Engineer: The target is bacterial glycine cleavage system H protein.

Target sequence: MIFDFPKKFRFADSHEYACPEGDLVRIGISAFAVDQLGDIVFVDLPGIGTLLEQGISFGSVESVKAVEDMNAPIGGEVLQINESVLNSPEELQNDPHGEGWLLLVKPSDASQLDKLMSSEIYSEKVSSK

Starting minibinder: MSVIEQQEILLRKIDAQIAALKELRERIDNPEIQRMIDHLERLRGMARGTYRGDKRMLHFLRLLVELTGDRIRELQ

A model of the two together, with the target as the first chain:
């Protein structure tokens, strides 16, 4: 399968993405991660106001056959969660880079984005596997 | 019937499925069986804890019970 990873996204080794939006950062999981999971049936997200730490689990994505913890690609305070994905996890399945976003975060340290992979580097990583 | 009461009905079915899988594990050498047990136990804990009374968890439990039941029948 060929994946399209938007150039403005930054990716963690564990397949979460961070997309800068002004002073905020939008978080989700990559299309590669979604493809690996199969049918997604439940998404566990933290509540608004939760403080994330880069690299630390913030929630999980569940299928009948598998579960994957999601690790924060950037630290900060959760300002919004995608309630539509919580109510209809198929949106994550069908459009992970768009309507399937998970969190909107006020970063504690925006320079943490520099520790993440560019979309080009990430694309090479997942294509070689 | 309340969400919590409906969840408890499904959790009793999940308990029976875990027991069936544990018996199957003793007869069949298939690593999928242990993964199914671990997954069911994780979701049971979530449903009794943070997601107690949560309608989305209730929907997931219904689906999980159905699909797990089908898979157990295939493995027997």
């Amino acid at each position: 399968m060929i994946f399209d990873f938007p150039k403005k996204f930054r990716f963690a080794d564990s397949h979460e993405y961070a997309c800068p939006e002004g002073d905020l950062v939008r978080i989700g999981i990559s299309a590669f991660a979604v493809d690996q999971l199969g049918d997604i049936v439940f998404v566990d997200l933290p509540g608004i106001g939760t403080l994330l730490e880069q690299g630390i689990s913030f929630g999980s994505v569940e299928s009948v056959k598998a579960v994957e913890d999601m690790n924060a690609p950037i630290g900060g305070e959760v300002l919004q969660i995608n309630e539509s994905v919580l109510n209809s996890p198929e949106e994550l399945q069908n459009d992970p880079h768009g309507e399937g976003w998970l969190l909107l975060v006020k970063p504690s340290d925006a320079s943490q984005l520099d520790k993440l992979m560019s979309s080009e580097i990430y694309s090479e990583k997942v294509s070689s596997k | 019937m309340s969400v919590i009461e409906q969840q408890e009905i499904l959790l009793r079915k999940i308990d029976a499925q875990i027991a069936a899988l544990k018996e199957l594990r003793e007869r069949i050498d298939n690593p999928e069986i242990q993964r199914m047990i671990d997954h069911l136990e994780r979701l049971r804990g979530m449903a009794r804890g943070t997601y107690r009374g949560d309608k989305r968890m209730l929907h997931f439990l219904r689906l999980l019970v159905e699909l797990t039941g089908d898979r157990i029948r295939e493995l027997q």

All structures and binding outcomes here are computed predictions, not measurements.

The first step is Y51H, in a binder loop. The start has no reliable pose, so Tyr51's contacts are unknown. Is the mutation neutral for binding?

Analyst: No, it's predicted to be detrimental. The variant can't be placed reliably either, so no contacts explain why.

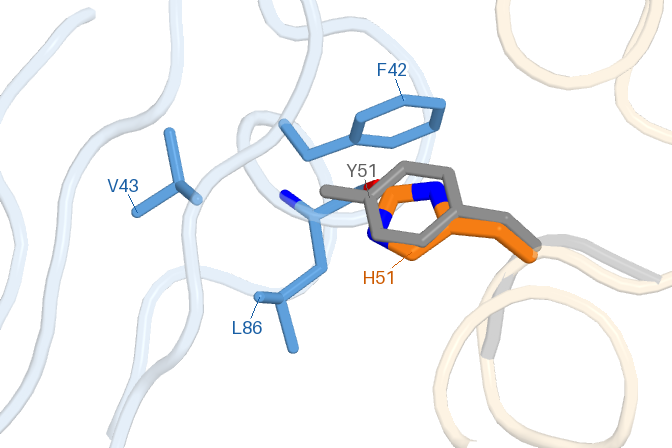
Y51H near target Phe42, Val43 and Leu86, with the old binder overlaid on the new pose, old side chain gray, new orange and target residues blue. Only one of the repeated predictions is pictured each time, with dashes for its possible hydrogen bonds; the description keeps to bonds found in a majority of the models.

Engineer: Is binding impaired by R42K, in the binder's second helix?

Analyst: Yes, in the prediction. Neither version has a dependable pose to suggest a cause.

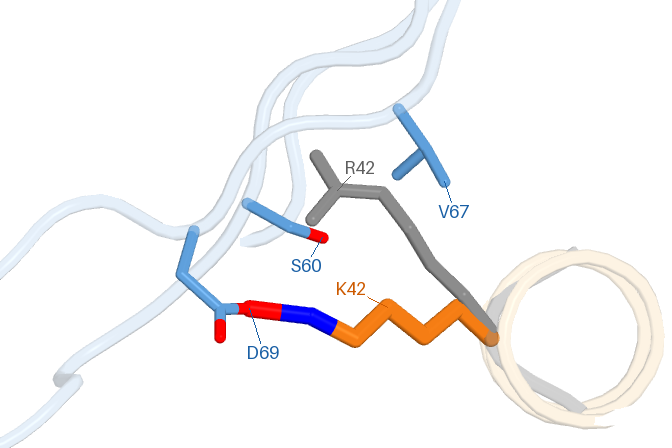
R42K near target Ser60, Val67 and Asp69, with the old binder overlaid.

Engineer: Would R42G, removing that side chain, loosen the binder's grip?

Analyst: Yes, its modelled grip loosens. Glycine can destabilize a helix, but with the pose still uncertain, that's conjecture.

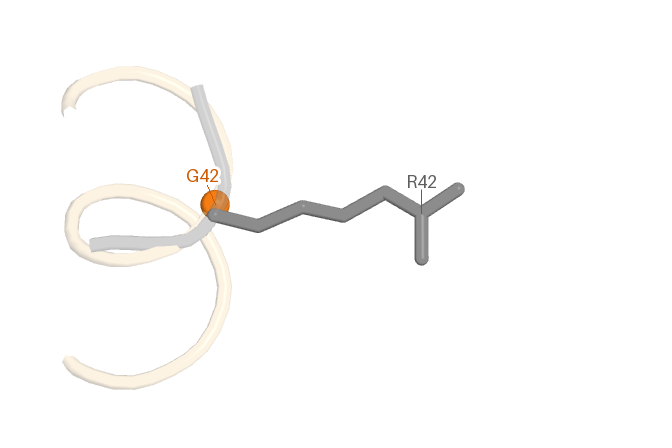
R42G with the old binder overlaid and no target residue close enough to draw.

Engineer: Is M46V, in the same helix, worse at binding than the start?

Analyst: Yes, it's predicted to be worse, again without a trustworthy pose to interpret. The start remains the working design.

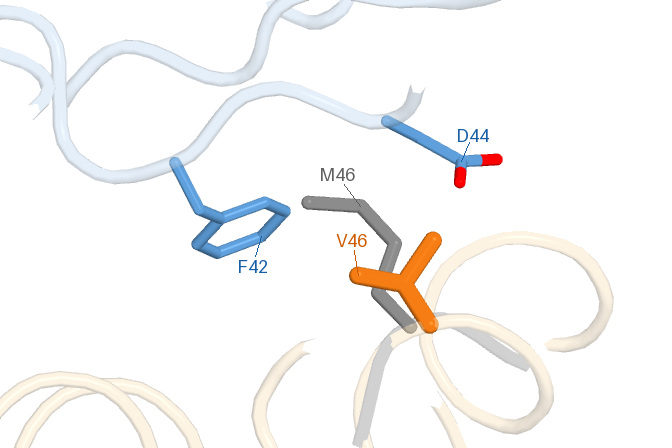
M46V near target Phe42 and Asp44, with the old binder overlaid.

Engineer: Binder loop residue Thr50 has no assignable contacts either. Does T50K improve binding?

Analyst: Yes, predicted binding rises sharply, and a well-defined pose appears. Lys50 forms a salt bridge with target Asp44 and a hydrogen bond to the backbone of target Leu45. Its long, positive side chain probably anchors the loop where threonine can't reach. T50K joins the working design.

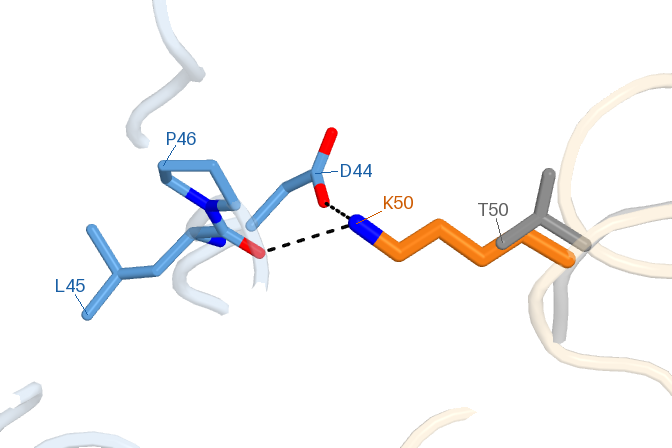
T50K beside target Asp44, Leu45 and Pro46.

Engineer: In that pose, binder Phe60, in the third helix, rests against target Val41, Phe42, Glu62 and Ser63. Is F60S neutral?

Analyst: No, it's computed to be detrimental. Serine hydrogen-bonds to the target's Val41 backbone and still meets its Phe42, but probably covers too little surface. Binder Met46 also loses contact with target Asp44, and binder Leu63 with target Val64.

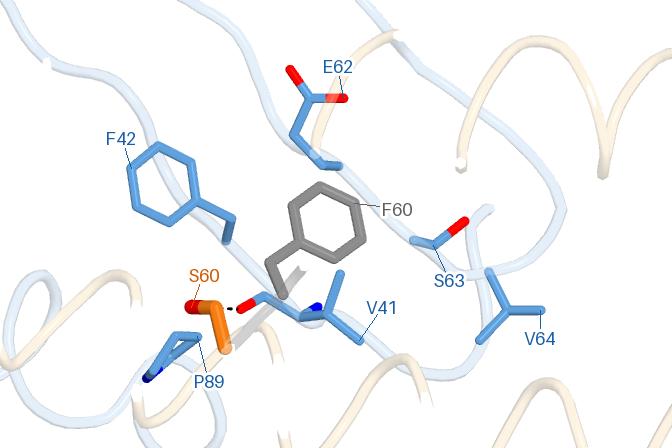
F60S with target Val41, Phe42, Glu62 and Ser63.

Engineer: Is binding impaired by F60I, which keeps that position hydrophobic?

Analyst: Yes, predicted binding weakens. Isoleucine retains target Val41 and Phe42 but misses Glu62 and Ser63, suggesting that the ring's reach matters. Among other shifts, binder Arg42 loses its salt bridge to target Glu62.

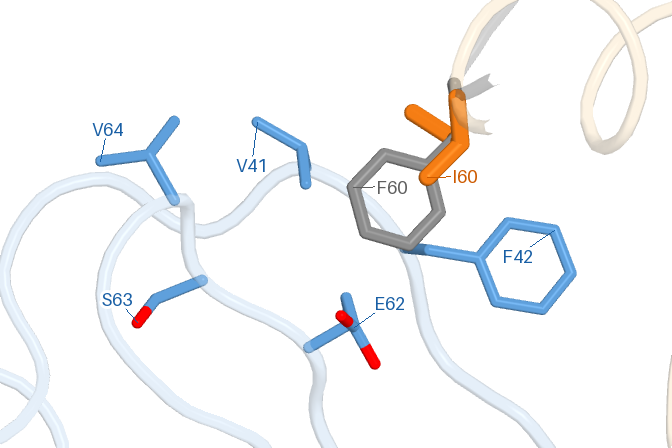
F60I with target Val41, Phe42, Glu62 and Ser63.

Engineer: Binder His39, in the second helix, touches target Val64 and Val67 and hydrogen-bonds to the Val64 backbone. Would H39Y lose grip?

Analyst: Yes, its grip is expected to loosen. Tyrosine keeps only target Val67, and binder Met46 and Leu63 lose some packing too. The larger ring may fit poorly beside this target loop.

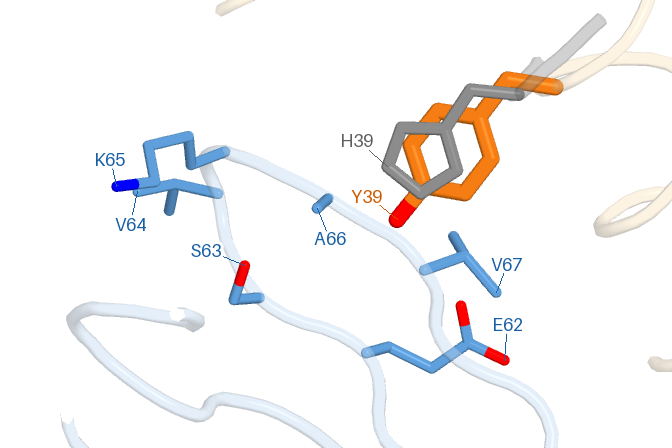
H39Y beside the target stretch from Glu62 to Val67.

Engineer: F60Y adds a hydroxyl to the binder ring lying on target Val41, Phe42, Glu62 and Ser63. Is it worse than the working design?

Analyst: No, it's predicted to bind better. Tyr60 stays against target Val41, Phe42 and Glu62 and adds a hydrogen bond to Glu62. It seems to suit a patch where hydrophobic surface borders an acidic side chain. F60Y is carried forward with T50K.

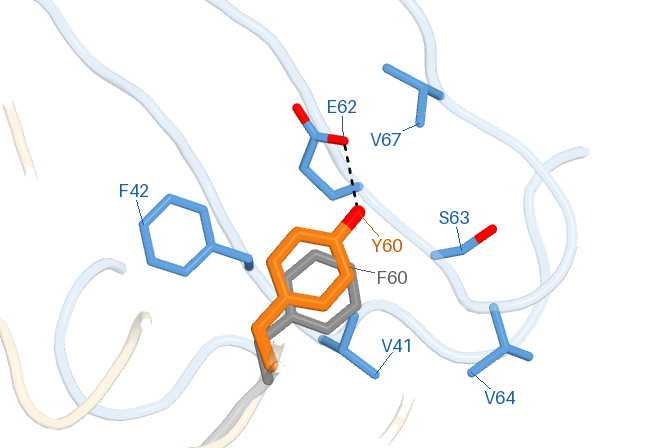
F60Y with target Val41, Phe42, Glu62 and Ser63.

Engineer: Binder Tyr51 sits against target Phe42 and Asp44, hydrogen-bonding to the latter. Is Y51F a neutral change?

Analyst: No, it hurts modelled binding. Phenylalanine preserves the packing but can't make that hydrogen bond, so the hydroxyl likely contributes. Binder Arg56 also loses its hydrogen bond to target Asn87.

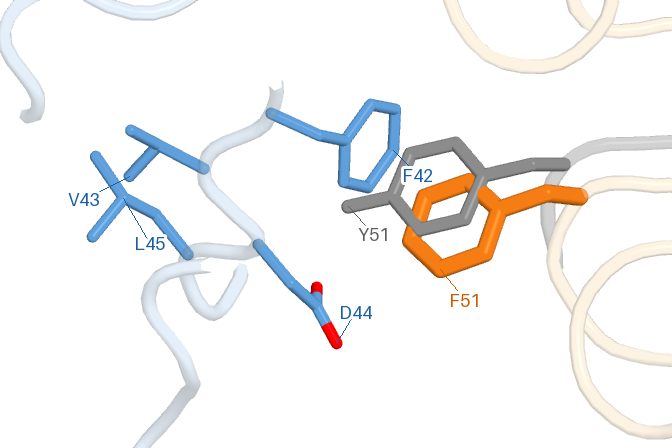
Y51F with target Phe42, Val43, Asp44 and Leu45.

Engineer: Binder Tyr60 covers target Val41 and Phe42 and bonds to the acidic Glu62. Is binding impaired by Y60K?

Analyst: Yes, severely in the prediction, and the pose becomes uncertain. Lysine could in principle pair with glutamate, but charge apparently can't replace the ring's broad surface.

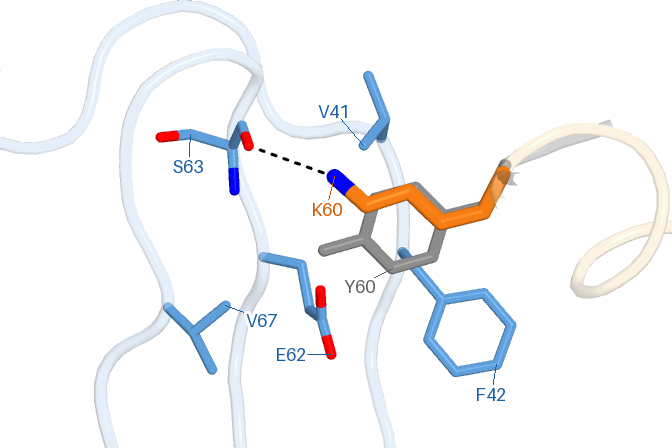
Y60K with target Val41, Phe42, Glu62 and Ser63.

Engineer: Binder Met46 lies across target Phe42 and Asp44. Would M46Y weaken the hold?

Analyst: Yes, the computed hold is far weaker. Tyrosine hydrogen-bonds to target Asp44 and Ser60 but leaves Phe42, while binder Leu63 and Leu67 both lose target Val64. The rigid ring may disturb the fit more than its new bonds can repay.

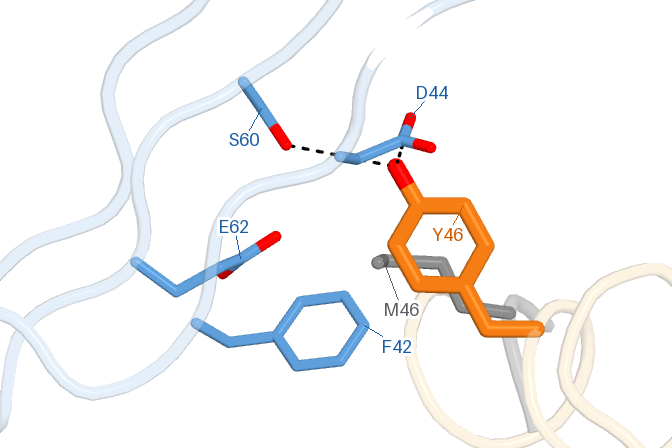
M46Y with target Phe42, Asp44, Ser60 and Glu62.

Engineer: Binder Arg42 forms salt bridges with target Glu62 and Asp69, hydrogen-bonds to target Ser60 and touches target Val67. Is R42K worse than the current working design?

Analyst: Yes, it's predicted to be worse here too. Lysine keeps the target's Val67 and Asp69 but loses its Ser60 and Glu62, and binder Arg56's hydrogen bond to target Asn87 disappears. Arginine's broad, forked tip probably spans partners that lysine can't reach together.

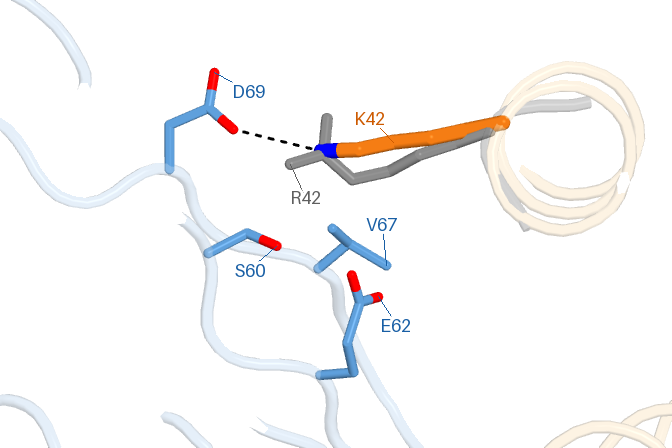
R42K with target Ser60, Glu62, Val67 and Asp69.

Engineer: In the working design, binder Tyr51 lies against target Phe42 and Asp44 and hydrogen-bonds to Asp44. Would Y51H lose grip in this setting?

Analyst: Yes, its predicted grip loosens greatly, and no dependable pose remains. The shorter histidine probably can't supply both the packing and the hydrogen bond.

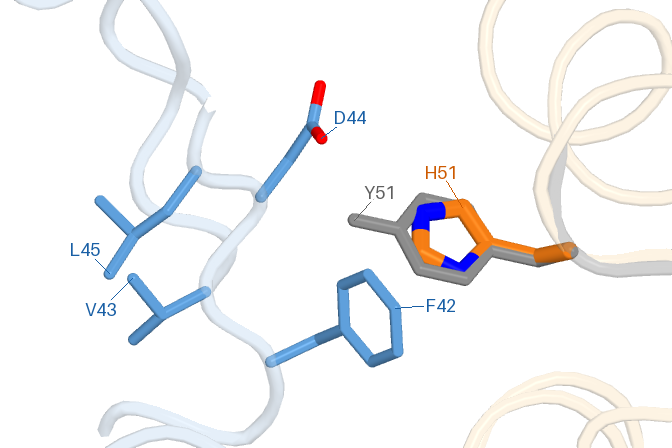
Y51H near target Phe42, Val43, Asp44 and Leu45, with the variant overlaid on the earlier design's pose.

Engineer: Binder His59, in the third helix, has no consistent contact with the target. Does H59N improve binding?

Analyst: No, predicted binding stays about the same. Asparagine finds no lasting partner either, which likely explains the tolerance. The working design keeps histidine.

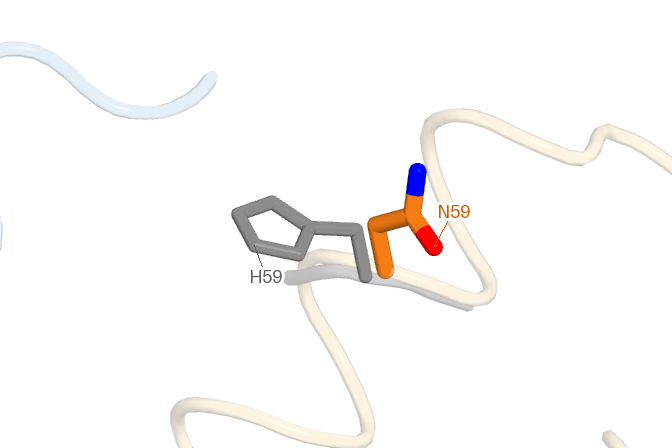
H59N, with no target residue near enough to draw.

Engineer: Y51W enlarges the binder ring that meets target Phe42 and Asp44. Is that step neutral?

Analyst: No, it's predicted to be highly detrimental, leaving no reliable pose. Tryptophan may be too bulky here, and it lacks the hydroxyl that bonds to target Asp44.

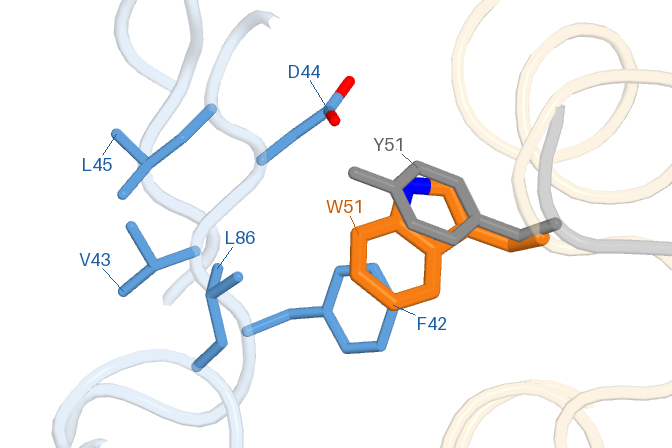
Y51W with target Phe42, Asp44, Leu45 and Leu86.

Engineer: In the working design, binder His39 now touches only target Val67. Is binding impaired by H39M?

Analyst: Yes, modelled binding weakens. Methionine touches target Ala66 as well as Val67, so the contacts don't explain the loss.

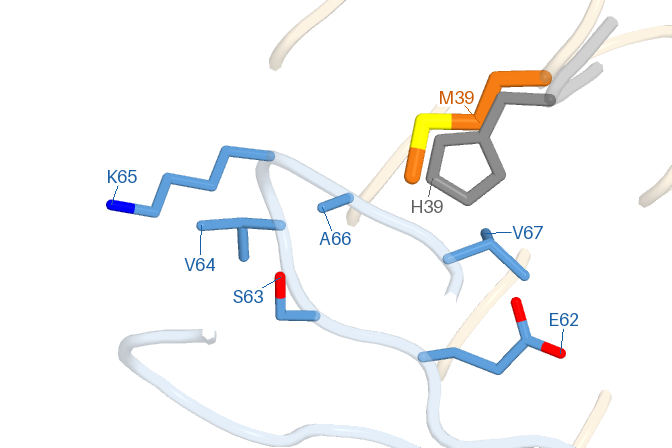
H39M beside the target stretch from Glu62 to Val67.

Engineer: Binder Leu67, in the third helix, rests on target Val64. Would L67Y lose grip?

Analyst: No, its predicted grip tightens greatly. Tyr67 reaches target Lys65 as well as Val64. Binder His39 and Tyr60 gain hydrogen bonds to the target's Ser63 backbone, and His39 regains target Val64, though binder Leu63 loses it. The ring may help seat both helices against this loop. L67Y joins the working design.

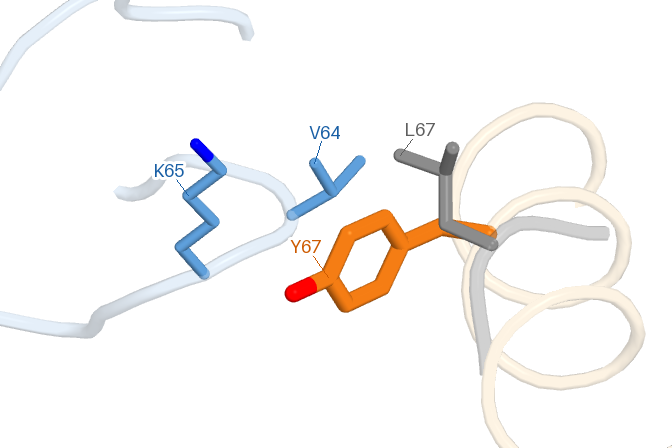
L67Y with target Val64 and Lys65.

Engineer: Binder Arg56, in the third helix, contacts target Phe42, Leu86 and Asn87, hydrogen-bonding to Asn87. Is R56Y worse than the working design?

Analyst: Yes, it's computed to bind worse. Tyrosine keeps target Phe42 and the bond to Asn87 but loses Leu86. Arginine's flexible chain may follow this surface better.

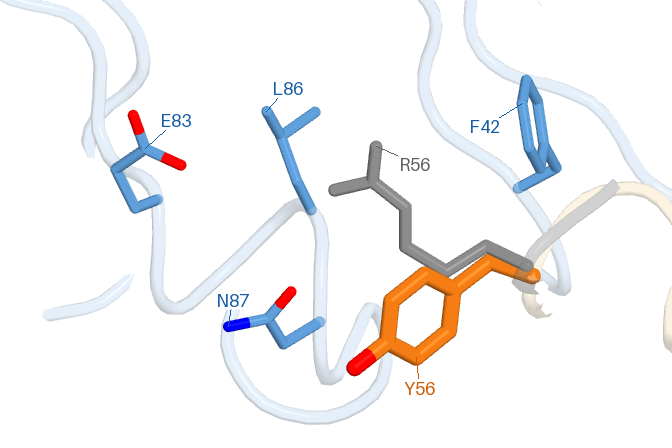
R56Y with target Phe42, Glu83, Leu86 and Asn87.

Engineer: Which design ranks best overall?

Analyst: T50K/F60Y/L67Y, which is predicted to bind far better than the start and has a confidently modelled interface.

Final sequence: MSVIEQQEILLRKIDAQIAALKELRERIDNPEIQRMIDHLERLRGMARGKYRGDKRMLHYLRLLVEYTGDRIRELQ

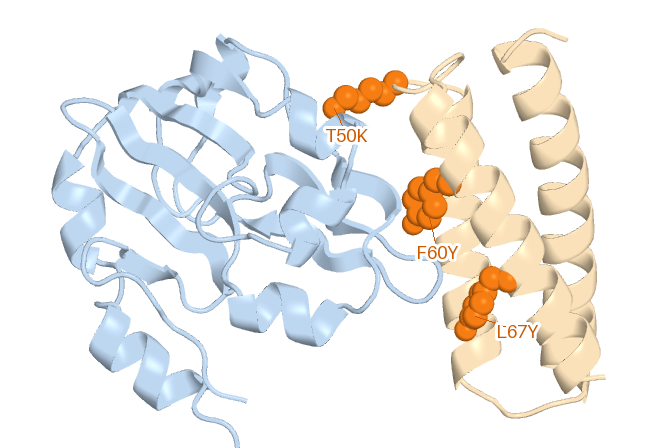
The final complex, target pale blue and binder pale orange, with the T50K/F60Y/L67Y side chains as orange spheres.

Engineer: What does this target want from a binder?

Analyst: The predictions favor hydrophobic cover over target Val41 and Phe42, flanked by positive charges that meet the target's acidic residues. On the binder, that means lysine at 50 for target Asp44 and arginine at 42 for target Glu62 and Asp69. Binder tyrosines at 51 and 60 serve both kinds of surface, resting on target Phe42 while their hydroxyls reach Asp44 and Glu62 respectively.

Along the target's Ser63 to Lys65 loop, the predictions favor binder Tyr67 and His39. The binder's flexible Met46 and Arg56 help surround target Phe42, while binder position 59 tolerates asparagine.

The predictions disfavor removing the binder's ring at 60, replacing Tyr51 even with another aromatic, shortening Arg42, or putting tyrosine at 39, 46 or 56. A new hydrogen bond seems to help only when the main packing around it survives.